A nanobody against an L7Ae family protein

How does a small binder grip a surface that is part oily and part charged? The site on our target, a ribosomal protein L7Ae family protein from Candidatus Cloacimonadota, combines helices bearing hydrophobic and charged side chains with a strand whose backbone offers hydrogen bonds. A partner has to cover the nonpolar patches without leaving polar groups buried and unpaired.

The target sequence: MNPKILTLMQFARKAGKLVSGFNACERAIDKKDIFLLILALDSSERTREKMKKMAANSGISTSVIETGSQAEISSALGLPLTGVFGIKDKNFAGKIMEYWLSDTERRRH

The starting nanobody: EVQLVESGGGLVQTGDSLRLSCAASGSPFKNFAVAWFRQAPGKQRELVARVIVADLTTYADFAKVRFTISRDTAKQTVYLQMSSLRPEDTAVYYCAVFYATETYWGQGTQVTVSS

Here is the predicted structure of the unmutated complex.
């Protein structure tokens, strides 16, 4: 996982702009508060599919990325183990997306 | 299962404008990050512009003043408006979309700017 993404998630948490866990993210999507969902790659297929469907049906342009592991992300944030994270601020979400896209771009000549 | 088709490229003169289009078919595309990239002969592919979350746009330094990315979600289309074109803008321009672990690329459209 790109360490710059983890750092931005830590900043988002400190700023009160990160939600974690399936139920909290579900509620935040319903409120149109989530600009980016971050799903750990080792989250269950059922969990990832449900979150993607909720993002697709949201009333705003909620993006989704899949990266890292539950342990890696939860430990870096000092949170209980979970594979579902939401970013409530479009500037944090945008910066995370830039790093994720840069990594993806490098792997795909 | 997203298919991307670029159009609008061609041969133009220095100082001309062009609008590139990228039409997406298949899945709804409002949740995707969308970008234009370009690749000149013998050079690495480079970002031109992105439309990401909440319709935030970002631009490479060379594009900030002269290029504008926009999106029409209803038509599932992304545009790149290029103005004040220069010979160094000559490249194949690619549309790409990103969602979750999925990345889709178009075939590219050639832009050639003569002096």

Every structure and outcome here comes from computational prediction and evaluation of the interface, not from measurement. Numbering runs sequentially along each chain, without an antibody scheme. Each candidate makes a substitution in the binder and is compared with the baseline, the best design so far.

We begin in CDR2 with V53N, which is predicted to leave affinity for the target about where it is. The binder's Val53 rests against target Phe35 and Ala93, whereas the polar asparagine only grazes target Lys90. The binder shifts, gaining contacts with target Met97 and Gly94 and losing others, which may balance out. We keep valine.

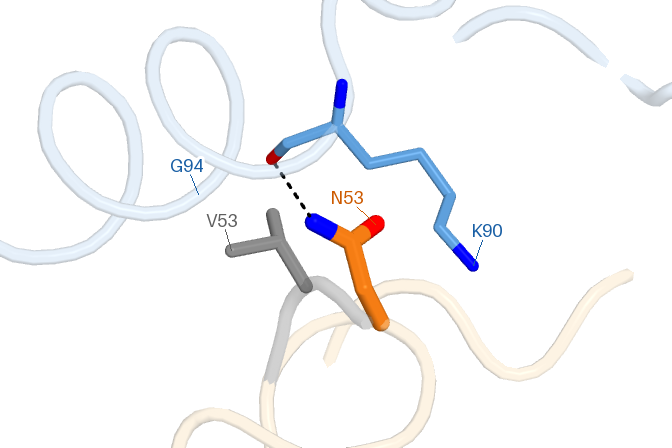
V53N near target Lys90 and Gly94, with the old binder laid onto the new pose, the old side chain gray, the new one orange and target residues blue. In every panel, a dashed line is a polar contact in that particular model; the text follows the consensus of the predictions, so the two can differ.

With L56I, also in CDR2, the modelled hold on the target is essentially unchanged. Leucine and isoleucine both lie against target Lys90, so moving the branch point of this hydrophobic side chain seems to matter little. Leucine stays.

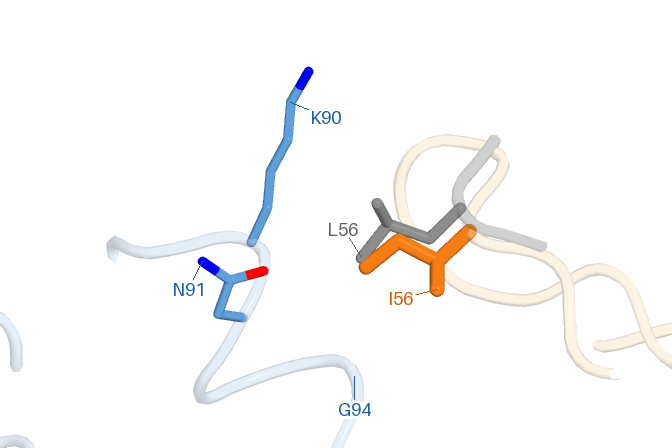
L56I beside target Lys90, Asn91 and Gly94.

Against the baseline, T101K in CDR3 ranks higher for predicted binding. Like threonine, the lysine contacts target Glu66, although it also brings its positive charge near target Arg48. Next door, binder Ala100 gains a backbone hydrogen bond with target Glu66, while binder Asn31 loses one to target Ser63. Better backbone pairing and a positive charge near the glutamate plausibly outweigh the repulsion. T101K enters the baseline.

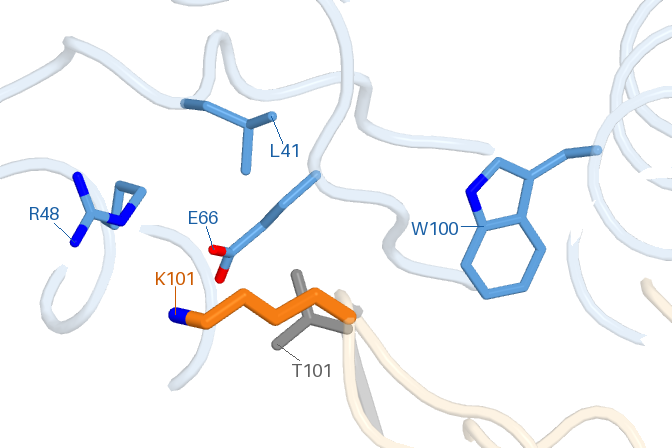
T101K among target Leu41, Arg48, Glu66 and Trp100.

After L56R, computed affinity is much the same. In this baseline, binder Leu56 only brushes target Lys90 and Gly94. Arginine settles against that glycine and forms a salt bridge with target Glu98, but binder Asn31 loses its hydrogen bond to target Ala55, and binder Ala54 leaves target Phe35. The new ion pair brings no net gain, and we keep leucine.

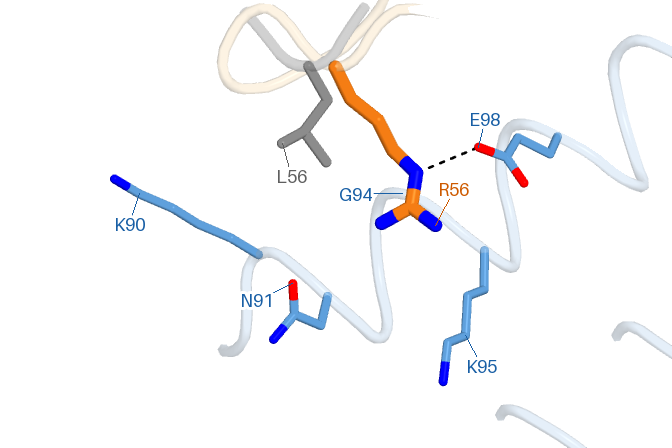
L56R with target Lys90, Gly94 and Glu98.

The K101F variant's predicted engagement with the target fades sharply. Lysine sits by target Glu66 and Arg48, but phenylalanine yields no reliable bound structure, so we cannot inspect its contacts. A rigid aromatic ring may suit these charged surroundings less well than lysine or threonine. Lysine stays.

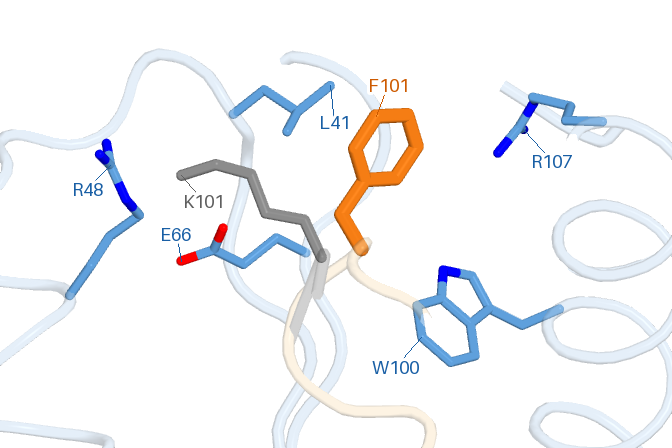
K101F with target Leu41, Arg48 and Glu66.

In CDR1, the N31S change increases the binder's predicted affinity. Asparagine lies against target Thr62 and hydrogen-bonds to its backbone and to that of target Ala55. Serine keeps just the bond to Thr62, while binder Lys30 trades a hydrogen bond to target Ser58 for contact with target Ser61. The contacts do not clearly explain the gain, though a smaller polar group may fit more easily. We carry N31S forward.

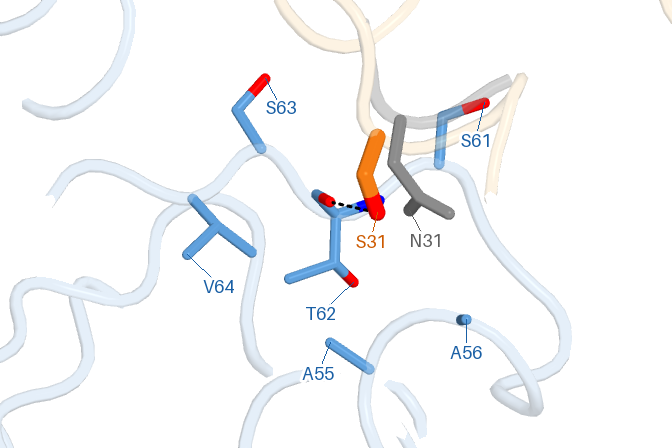
N31S beside target Ala55, Ser61 and Thr62.

With F98G in CDR3, the modelled hold tightens greatly. The phenylalanine lies across target Trp100, Leu101, Thr104 and Glu105, while glycine hardly reaches that helix. Look, though, at the rest of the loop. Binder Lys101 exchanges a salt bridge it has in the baseline with target Glu66 for close packing there, and its backbone gains a hydrogen bond to target Arg107. Binder Thr103 gains one to target Thr104, although binder Lys30 leaves target Ser61. My inference is that removing the ring gives CDR3 the room or flexibility to seat itself better. F98G joins the baseline.

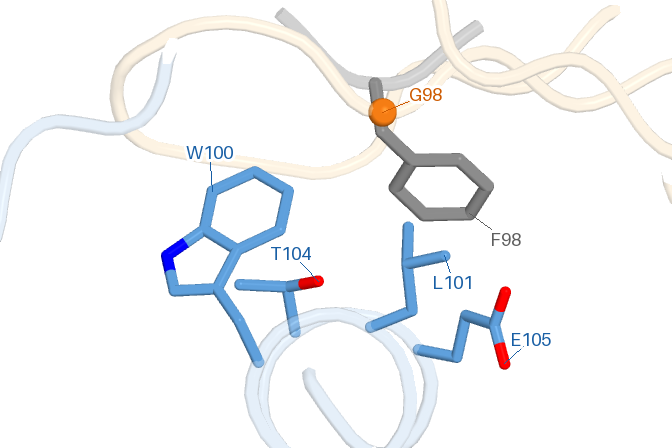
F98G facing target Trp100, Leu101, Thr104 and Glu105.

Compared with this baseline, T103D in CDR3 ranks far lower for predicted binding. The binder's threonine hydrogen-bonds to target Thr104 and nestles against it and target Glu105. Aspartate gains a salt bridge with target Arg108 but gives up that hydrogen bond, and the backbone bond from binder Lys101 to target Arg107 also disappears. The ion pair apparently cannot repay the disturbance to the loop, so threonine remains.

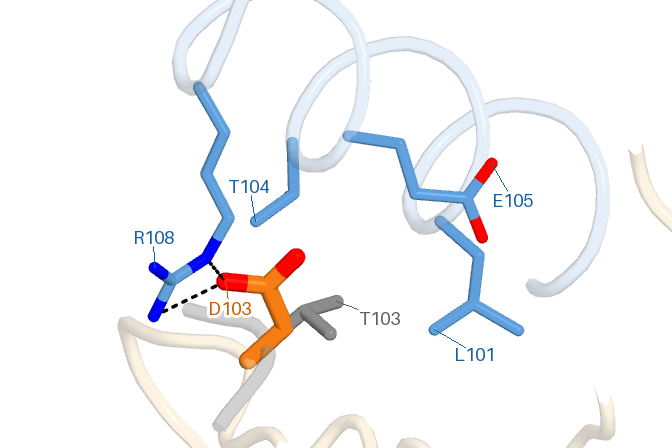
T103D near target Thr104, Glu105 and Arg108.

After T103H, computed affinity is greatly reduced. Histidine preserves the hydrogen bond to target Thr104 and reaches target Trp100, yet binder Lys101 loses its contacts with target Glu66 and Arg107. Both replacements for threonine break the Arg107 bond, suggesting that this position needs a compact side chain that leaves its neighbours in place. We keep threonine.

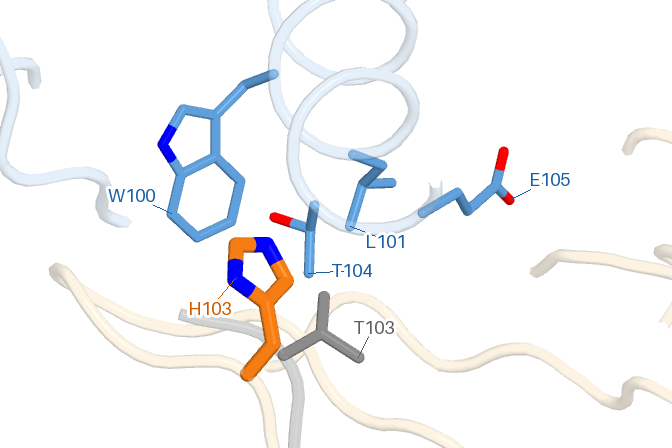
T103H with target Trp100, Thr104 and Glu105.

The E102D variant's predicted engagement remains steady. This CDR3 glutamate skims target Trp100, Thr104 and Arg107, and the shorter aspartate forms a salt bridge with that arginine. Perhaps water competes well for such a peripheral pair. Glutamate stays.

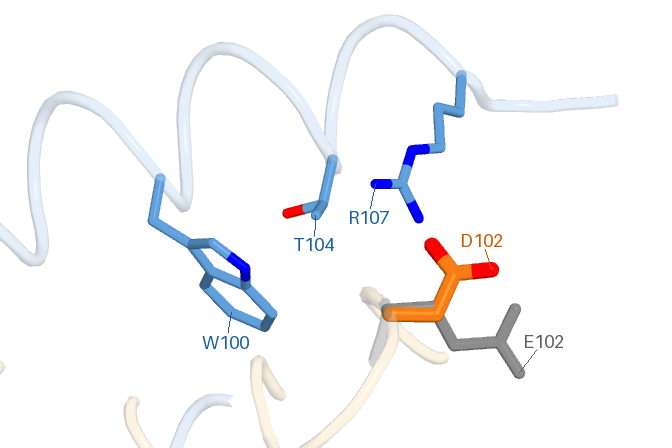
E102D near target Trp100, Thr104 and Arg107.

In CDR1, K30R is not expected to alter affinity appreciably. Both basic side chains only skirt target Ala56 and the loop from Gly59 to Thr62. Binder Arg50 and Ile52 lose contacts with target Glu98, at no evident cost here. We retain lysine.

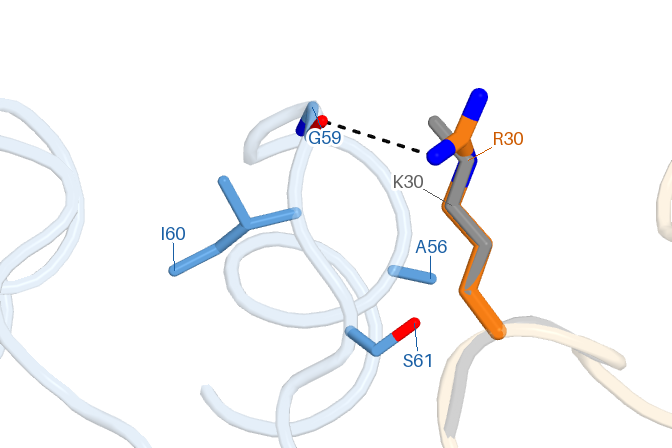
K30R alongside target Ala56, Gly59, Ile60 and Ser61.

With R50H in CDR2, the modelled hold loosens greatly. The binder's arginine forms salt bridges with target Glu98 and Glu105 and lies against target Leu101 between them. Histidine, shorter and mostly neutral, instead contacts target Glu98 and hydrogen-bonds to the backbone of target Gly94. The binder moves, losing contacts from its Ser31, Ala33 and Phe37, which suggests that arginine anchors its position. Arginine stays.

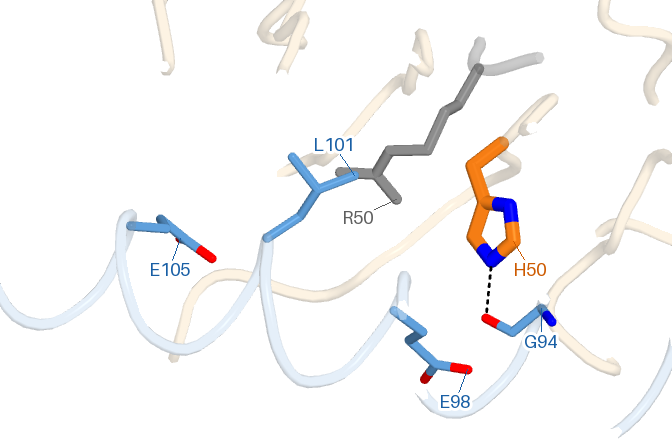
R50H with target Gly94, Glu98, Leu101 and Glu105.

Set against the baseline, R50E ranks far lower for predicted binding. No dependable complex emerges, but the substitution would put a negative charge where arginine bridges target Glu98 and Glu105. Repulsion is a likely reason, and we keep arginine.

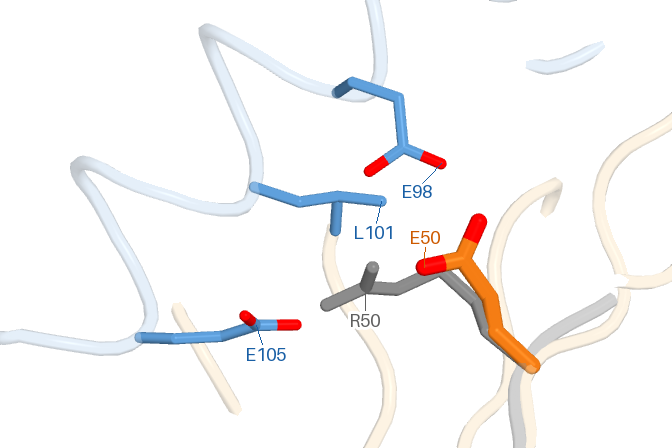
R50E laid onto the earlier design's pose, with target Glu98, Leu101 and Glu105.

After P28I in CDR1, computed affinity is reduced. Both residues touch target Ala56, and binder Trp105 even gains a contact with target Arg108, so the contacts do not account for the decline. Proline may help by restraining the loop, and it stays.

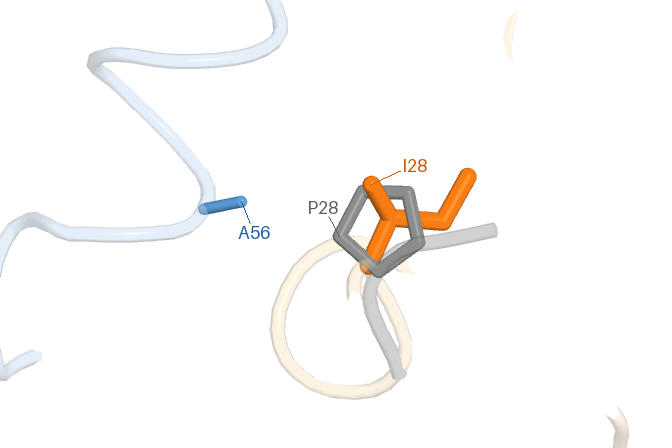
P28I next to target Ala56.

The I52G variant's predicted engagement weakens greatly. In CDR2, isoleucine fits against target Gly94 and Glu98, whereas glycine makes no lasting contact. The binder slips, and its Ser31, Ala33 and Phe37 lose their contacts with target Thr62, Leu101 and Glu105, respectively. Isoleucine's bulk probably braces the binder against this helix, so we keep it.

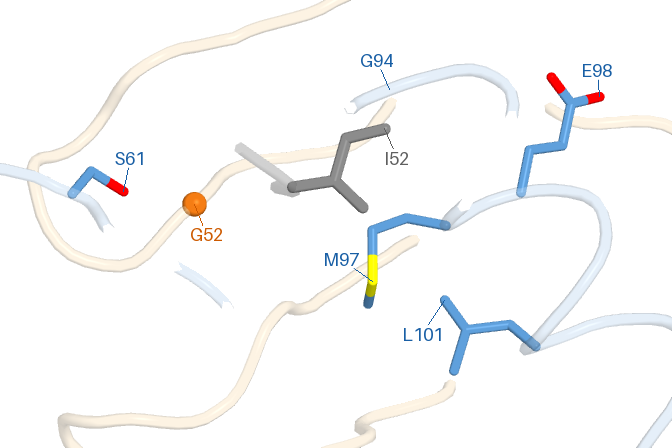
I52G facing target Gly94, Met97, Glu98 and Leu101.

The R50K change greatly decreases the binder's predicted affinity. Lysine preserves the salt bridge with target Glu98 but engages neither target Glu105 nor Leu101, and binder Ala33 and Phe37 also lose their contacts with that pair. Positive charge alone is apparently not enough: arginine's reach and broad guanidinium group seem to let it serve both glutamates. Arginine remains.

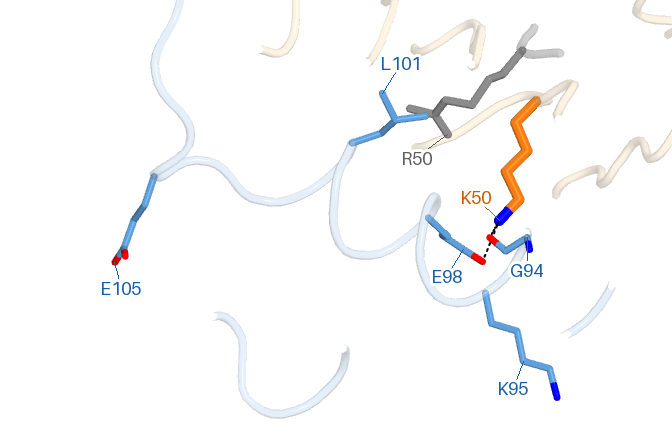
R50K with target Glu98, Leu101 and Glu105.

With A100G in CDR3, the modelled hold is about the same. The binder loses a methyl group that touches target Glu66, but its backbone still hydrogen-bonds to the backbones of target Val64 and Glu66. The main chain seems to do the work here. We keep alanine.

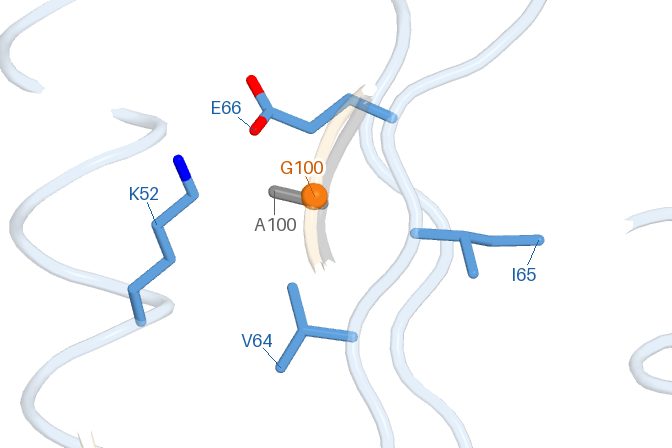
A100G along target Val64, Ile65 and Glu66.

The best design is therefore N31S+F98G+T101K, which ranks far above the starting nanobody for predicted binding and has a confidently modelled interface.

Its sequence: EVQLVESGGGLVQTGDSLRLSCAASGSPFKSFAVAWFRQAPGKQRELVARVIVADLTTYADFAKVRFTISRDTAKQTVYLQMSSLRPEDTAVYYCAVGYAKETYWGQGTQVTVSS

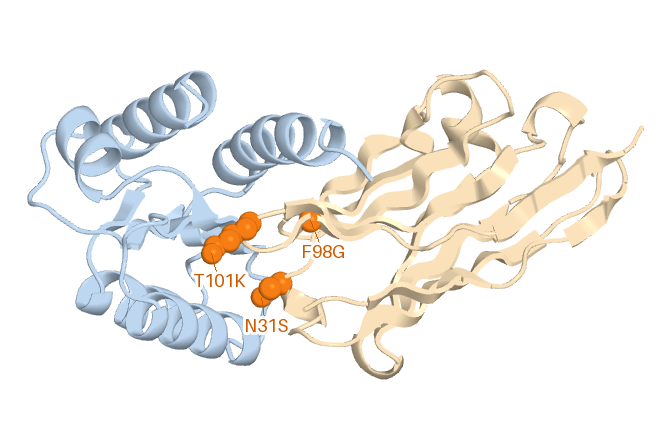
The final complex, with the target pale blue, the binder pale orange and the side chains that differ from the start as orange spheres.

So what does this target want? The predictions favor arginine at binder position 50, spanning target Glu98 and Glu105, with isoleucine's hydrophobic bulk at 52. In CDR3 they favor glycine over phenylalanine at 98, backbone pairing with the target strand at 100, a flexible lysine at 101 and a compact threonine at 103. In CDR1 they favor proline at 28 and a small hydrogen-bonding serine at 31. Binder positions 30, 53, 56 and 102 tolerate the substitutions tried.

The predictions argue against trading away binder Arg50, even for lysine, stripping the side chain from 52, or placing an aromatic ring at 101 or 103. They also caution against chasing salt bridges, since new ones at binder positions 56, 102 and 103 bring no gain. Judge each side chain by what it lets the whole loop do.